# Tuning a minibinder against a Trichinellida RNase H domain-containing protein

The target is an RNase H domain-containing protein from Trichinellida, and the sequence here may cover just one of its domains.

Target sequence: MLRQIDARVKQHDPVRGRWDVTGETGKVWVDASGIAIGVAVKIGGSIVEDATWLRSDDARHINMAELDAVIRGLNLALAWGLEDLEILTDSATVHRWVSDGVSGKARLSTEAAGEMLIRRRISTVQSLVEEYSLQVVVSLVKSAENKADILTRVPQEWL

Starting minibinder, 64 residues: MEIIKTFEIRKEDYEFAQKLLLELKKEQKEKEKNGEPVPDYKLVFKPPPDGKSTRPAEIFKKLN

Computed backbone of the complex, before any changes:
């Protein structure tokens, strides 16, 4: 077991292979703004990786961008070899959707095309959790406490 | 995506990263306005090497 885990981590990223993640719970802050998606990953006491993706869309569909942030956060945590995760979001809507999705509750009844795209994103989260046997808890935090928030915005005086 | 820039940043100094995001976003908007292909950008901060107070950072660009 230890050799398989170690080989997996080293295979994905040599820098990440320096970190012993055995038994650690990863904290993954996720956020989105009109301009960017942000993810921050913490293992133990240290933020080990932050990432920002600039959005090229017209800033609409913020709930989809926040779900995309969750998916990108899960993939980043998997690249670190984490299996026990706390996802932290400041969106009550995303918190409810993802919490329901990972708990196995039946779900969003949607008839509009936009809602279909939301359901597809929730299904992607469910597939990742199931395929990799992840233990996921989703927590709602204030924007001021969301470590991914700074990754998604610029100071007002620069606009 | 391809790496187009690497640099080092202090672990608490996000102001430089925010200025980069603004400039890249302005480039995206200018290309969109001109009907040009709009590139995708990603900025990544890696863990600092042992004993260092600065983090490696990378900018990735997807050519469209």
């Amino acid at each position: 077991m230890l050799r398989q885990i170690d080989a997996r981590v080293k295979q994905h990223d040599p820098v990440r292979g320096r970190w012993d993640v055995t038994g650690e719970t990863g904290k993954v802050w996720v956020d989105a703004s009109g301009i960017a998606i942000g993810v921050a990953v913490k293992i133990g006491g240290s933020i080990v990786e932050d990432a920002t993706w600039l959005r090229s869309d017209d800033a609409r569909h913020i709930n989809m961008a926040e779900l995309d942030a969750v998916i990108r956060g899960l993939n980043l945590a998997l690249a670190w070899g984490l299996e026990d995760l706390e996802i932290l979001t400041d969106s009550a809507t995303v918190h409810r959707w993802v919490s329901d999705g990972v708990s196995g509750k039946a779900r969003l009844s949607t008839e509009a095309a936009g809602e279909m795209l939301i359901r597809r994103r929730i299904s992607t989260v469910q597939s990742l959790v199931e395929e990799y046997s992840l233990q996921v808890v989703v927590s709602l935090v204030k924007s001021a406490e969301n470590k991914a928030d700074i990754l998604t915005r610029v100071p007002q005086e620069w606009l | 995506m391809e790496i187009i820039k690497t640099f080092e940043i202090r672990k608490e100094d996000y102001e430089f990263a925010q200025k980069l995001l603004l400039e890249l976003k302005k480039e995206q908007k200018e290309k969109e306005k001109n009907g040009e292909p709009v590139p995708d950008y990603k900025l990544v901060f890696k863990p600092p090497p042992d004993g260092k107070s600065t983090r490696p950072a990378e900018i990735f660009k997807k050519l469209n």

Every structure and binding outcome below is a computed prediction, with no experiment behind it.

## The first helix and second strand

Step 1 is Q28R, in the binder's first helix, and this variant is expected to bind much more weakly than the starting design, our baseline. The original glutamine rests against target L54. Arginine keeps that contact, reaches target S56, and hydrogen bonds to the backbone of target R55 and S56. Binder K46 also gains a salt bridge to target E49, while binder K25 loses its hydrogen bond to the backbone of target R55. The arginine may be displacing K25, but the contacts alone do not explain so large a drop.

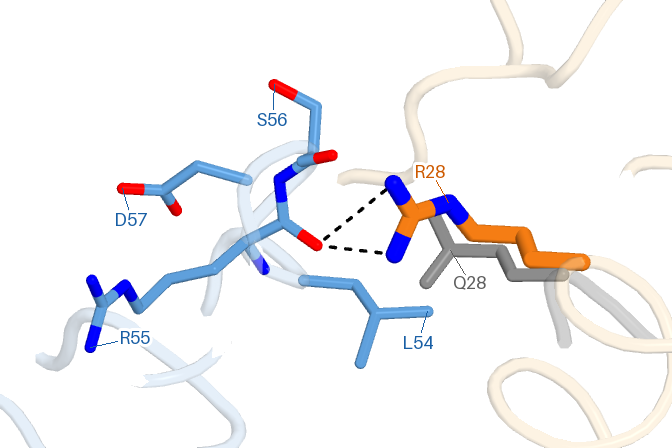
Q28R near target L54, R55, S56 and D57, with the old side chain in gray, the new one in orange and target residues in blue. Throughout, dashed lines are the polar contacts of just the one model drawn; only those that persist from model to model count as bonds in the text.

In step 2, the Y41L variant shows far weaker predicted binding than the baseline. Y41 lies in the binder's second strand, where it hydrogen bonds backbone to backbone with target L54 and also packs against it. With leucine, no reliable bound arrangement emerges. Leucine is hydrophobic and offers the same backbone groups, so the missing ingredient may be tyrosine's broad, flat ring.

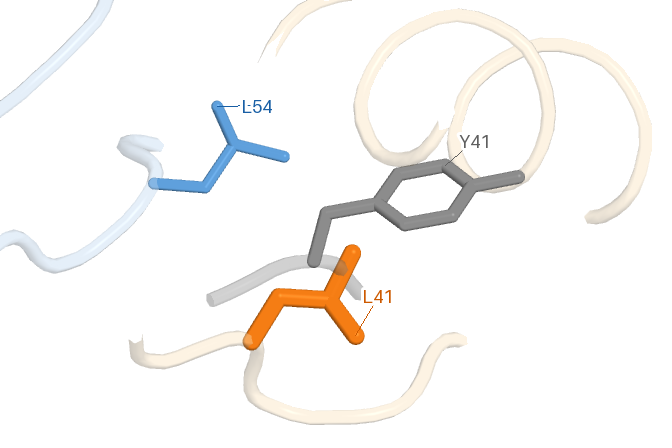
Y41L beside target L54.

Step 3 tries F45N, and predicted binding suffers badly. Farther along the same strand, F45 pairs its backbone with target D50 and lies against that residue. The asparagine variant cannot be placed on the target with confidence. Asparagine is small, polar and a poor strand former, so it plausibly undermines both the packing and the shape needed for pairing.

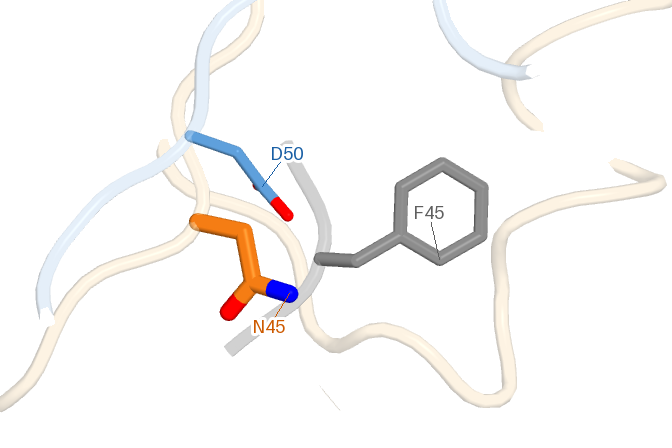
F45N beside target D50.

## Helix position 14 and the pairing strand

Making Y14F in step 4 leaves modelled binding about the same. Y14, in the first helix, hydrogen bonds to target D50 and leans on target I150 and L151. Phenylalanine lacks the hydroxyl and loses the hydrogen bond, but keeps both hydrophobic contacts. That suggests the ring does most of the work here. With no gain, the baseline keeps its tyrosine.

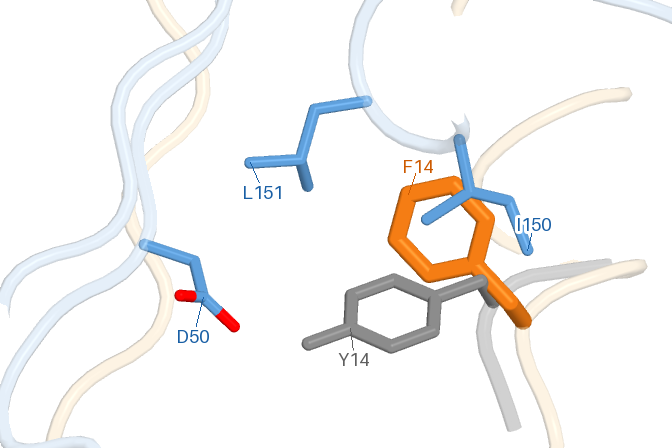
Y14F with target D50, I150 and L151.

Applied to the baseline in step 5, Y41K strongly disfavors binding in the prediction. The tyrosine's backbone pairing and packing with target L54 give way to a complex too uncertain to interpret. Lysine is flexible and charged, a poor substitute for a ring against a leucine. Since a nonpolar replacement fares similarly, charge is unlikely to be the whole story, and tyrosine's shape is the likelier requirement.

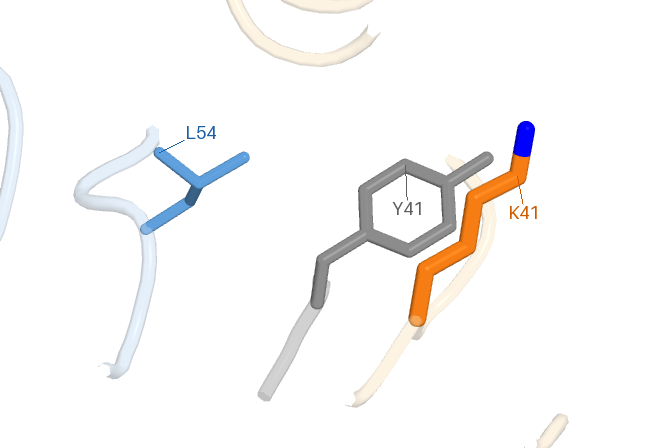
Y41K laid onto the baseline's pose, beside target L54.

The L43H mutation in step 6 is predicted to hurt binding severely. L43 sits between Y41 and F45 and forms a backbone hydrogen bond with target T52. With histidine, there is no dependable binding pose. Although the original contact runs through the backbone, the side chain can still matter: a polar ring may fit poorly where leucine helps hold the strand in place.

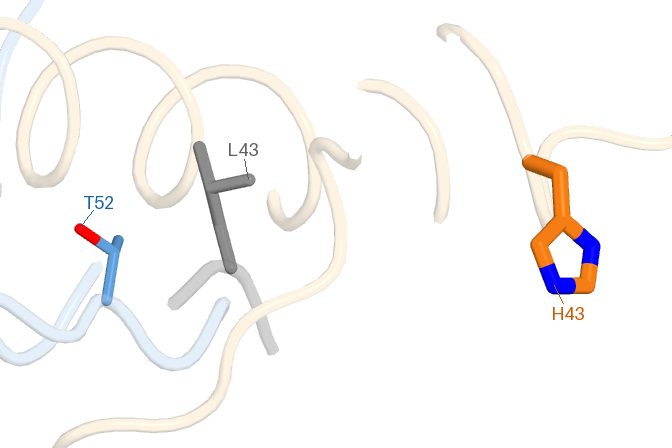
L43H laid onto the baseline's pose, beside target T52.

For step 7, the Y14L variant is expected to bind more weakly than the baseline. Leucine still touches target I150, but loses both the contact with target L151 and the hydrogen bond to target D50. Phenylalanine gives up that same bond at no apparent cost, which points to the reduced hydrophobic coverage as the problem.

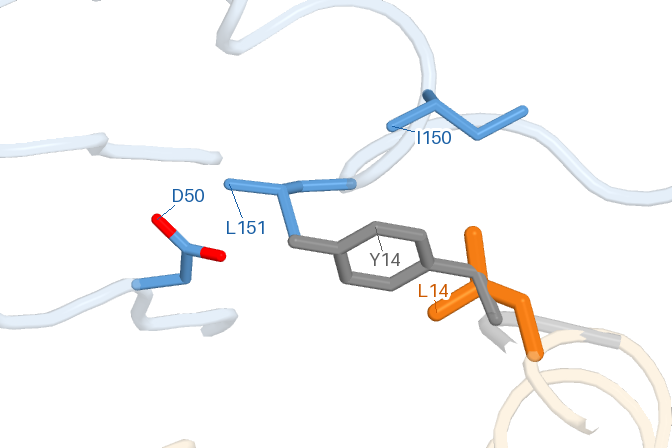
Y14L with target D50, I150 and L151.

Step 8 brings L43I, which shows stronger predicted binding than the baseline. Isoleucine preserves the backbone hydrogen bond to target T52 and adds packing against that residue. It has the same atoms as leucine but branches at the beta carbon, right next to the backbone, a shape that favors strands. A steadier strand and a snugger fit could both contribute. L43I joins the baseline.

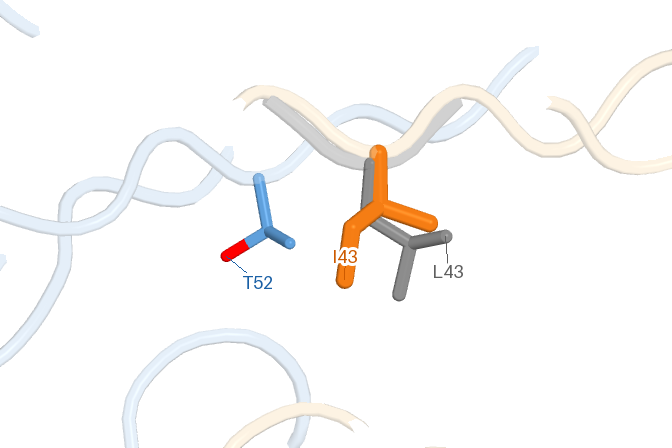
L43I beside target T52.

With K42E in step 9, predicted binding falls sharply. K42, also in the pairing strand, lies against target W53. Lysine suits a tryptophan neighbor because its carbon chain can rest on the ring and its positive charge is attracted to aromatic faces. Glutamate is shorter and negative, and the variant finds no convincing position on the target. Repulsion from the acidic target E49 may add to the difficulty.

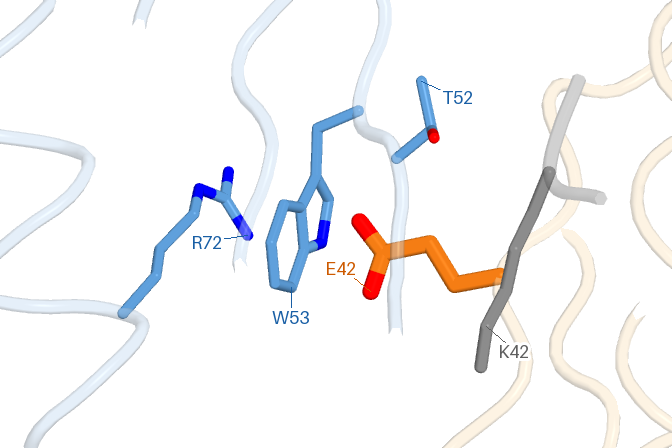
K42E near target T52, W53 and R72.

Putting Y14V into the binder in step 10 is expected to weaken binding. In the current baseline, Y14's only steady partner is target I150, and valine touches it too. Nearby, binder L24 gains contact with target L54 while binder K25 loses it. These small changes do not clearly explain the result. Valine is smaller and less comfortable in a helix, however, and both it and leucine fare worse than the aromatic residues here, so a ring seems preferable.

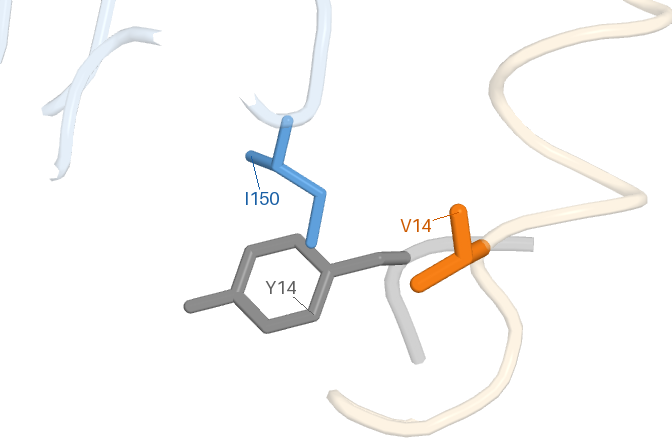
Y14V beside target I150.

In step 11, K42M is computed to disfavor binding. Methionine retains lysine's contact with target W53 and adds one with target I5, while binder I43 stops packing against target T52. Methionine resembles lysine in shape but has no charge. Its loss is milder than glutamate's, an order consistent with this position preferring a positive side chain over a neutral one, and a neutral one over a negative one.

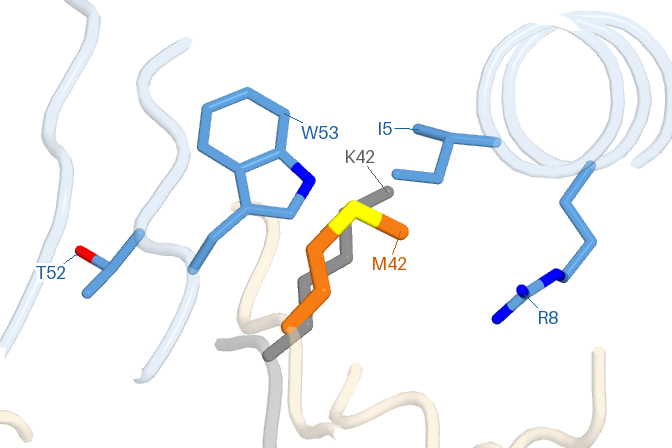
K42M near target I5, R8, T52 and W53.

The I43Q mutation of step 12 is expected to hurt binding greatly. Isoleucine offers backbone pairing and packing with target T52, whereas the glutamine variant yields no trustworthy complex. Both polar substitutions at this position cause large losses, which suggests that it needs a hydrophobic side chain.

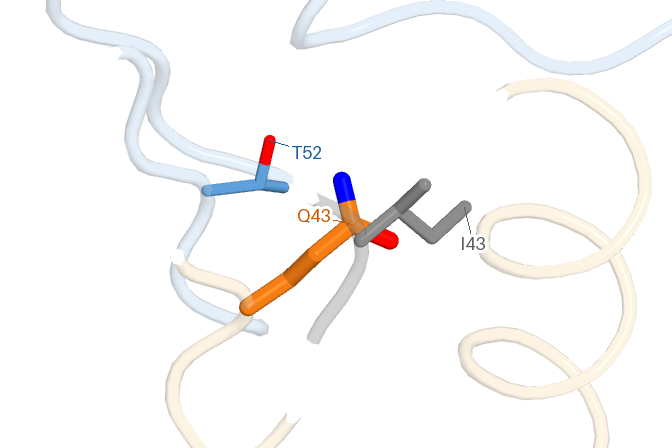
I43Q beside target T52.

## The middle of the helix and the strand's side chains

Step 13 is A17H, and this variant is predicted to bind more tightly than the baseline. The alanine, in the first helix, has no consistent contact with the target. Histidine reaches across to hydrogen bond with target T52 and pack against T52 and L151. It appears to fill unused space with a ring that suits both a polar threonine and a nonpolar leucine.

The surroundings adjust as well. Binder Y14 now packs against target D50 and binder L21 against target T152, while binder I43 and F45 lose their packing on target T52 and D50, respectively. The strand's backbone pairing remains. A17H is carried forward alongside L43I.

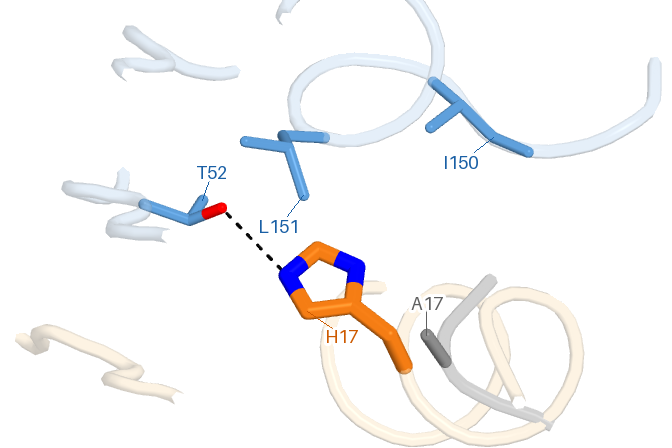
A17H with target T52, I150 and L151.

The L24F variant in step 14 shows much weaker computed binding than this new baseline. L24, in the first helix, only grazes target L54, and phenylalanine does no more. The binder shifts on the target, however: Y14 loses its packing against target D50, and L21 loses target I35 and T152. The larger ring seems to disturb how the helix sits without adding a useful contact of its own.

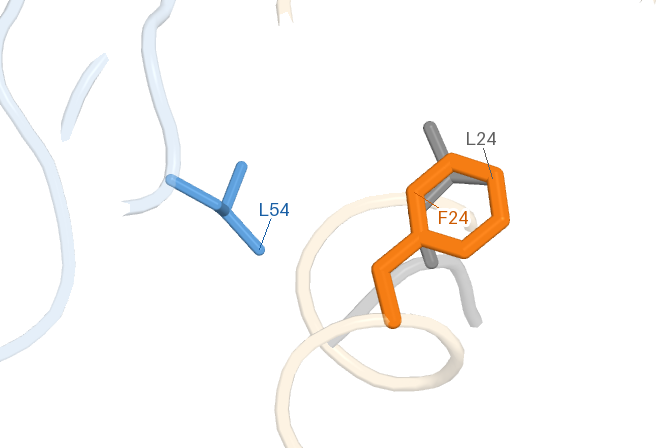
L24F beside target L54.

As for K42R in step 15, predicted binding is essentially unaffected. Arginine keeps lysine's contact with target W53 and adds a salt bridge to target E49, and binder F45 regains its packing against target D50. The arginine also comes close to the like charge of target R16, which may offset those gains. The result fits a preference for a long, positive side chain here. The baseline retains lysine.

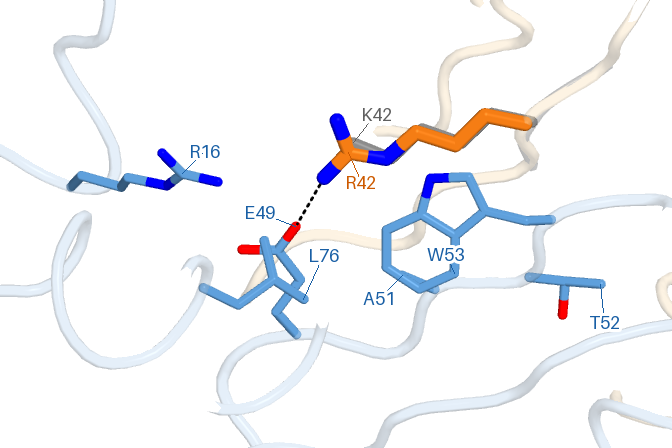
K42R near target R16, E49, W53 and neighboring residues.

Introducing Q18D in step 16 makes predicted binding far weaker. From the first helix, Q18 hydrogen bonds to the backbone of target R153 and packs against target I150, R153, P155 and W158. Aspartate touches only target V154 and W158, and the hydrogen bond disappears. It is shorter than glutamine and has no side-chain donor for a backbone carbonyl, so both reach and chemistry probably count against it.

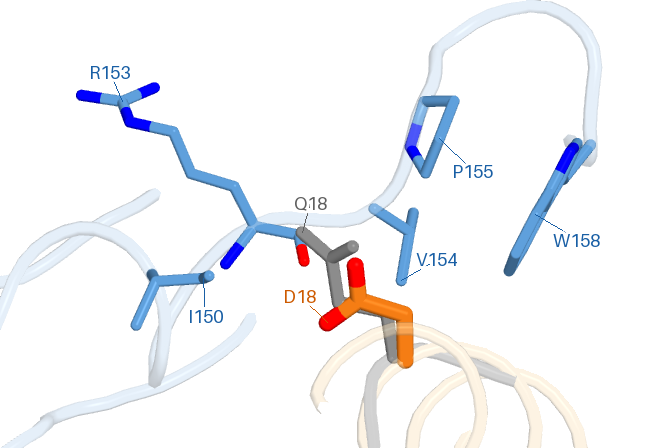
Q18D with target I150, R153, V154, P155 and W158.

## The whole interface

The best design carries L43I and A17H. It is predicted to bind much better than the starting design, and its modelled interface is a confident one.

Final sequence: MEIIKTFEIRKEDYEFHQKLLLELKKEQKEKEKNGEPVPDYKIVFKPPPDGKSTRPAEIFKKLN

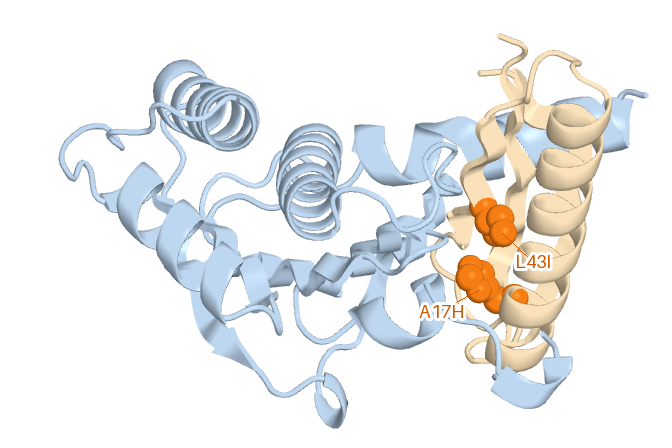
The final complex, with the target in pale blue, the binder in pale orange and the side chains changed by A17H and L43I as orange spheres.

The predictions favor a binder that pairs a strand with the target's own, joining binder positions 41, 43 and 45 to target L54, T52 and D50 through the backbone. Side chains still matter along this strand. Tyrosine is preferred at 41, isoleucine over leucine at 43, and phenylalanine over asparagine at 45. Position 42 does best with lysine or arginine against target W53.

On the binder's helix, the predictions favor an aromatic ring at 14 near target I150 and L151, histidine at 17 bridging target T52 and L151, and glutamine at 18 reaching the backbone of target R153. Binder L21 and L22 supply hydrophobic contact around target V154, and binder R55 forms a salt bridge with target D50, though none of these positions is tested by mutation.

The changes to avoid, by these predictions, are polar replacements at 41, 43 or 45, leucine at 41, loss of the positive charge at 42, smaller aliphatic residues at 14, and aspartate at 18. Near target L54, the predictions also discourage larger side chains, with binder L24 and Q28 faring much better than phenylalanine and arginine in their places.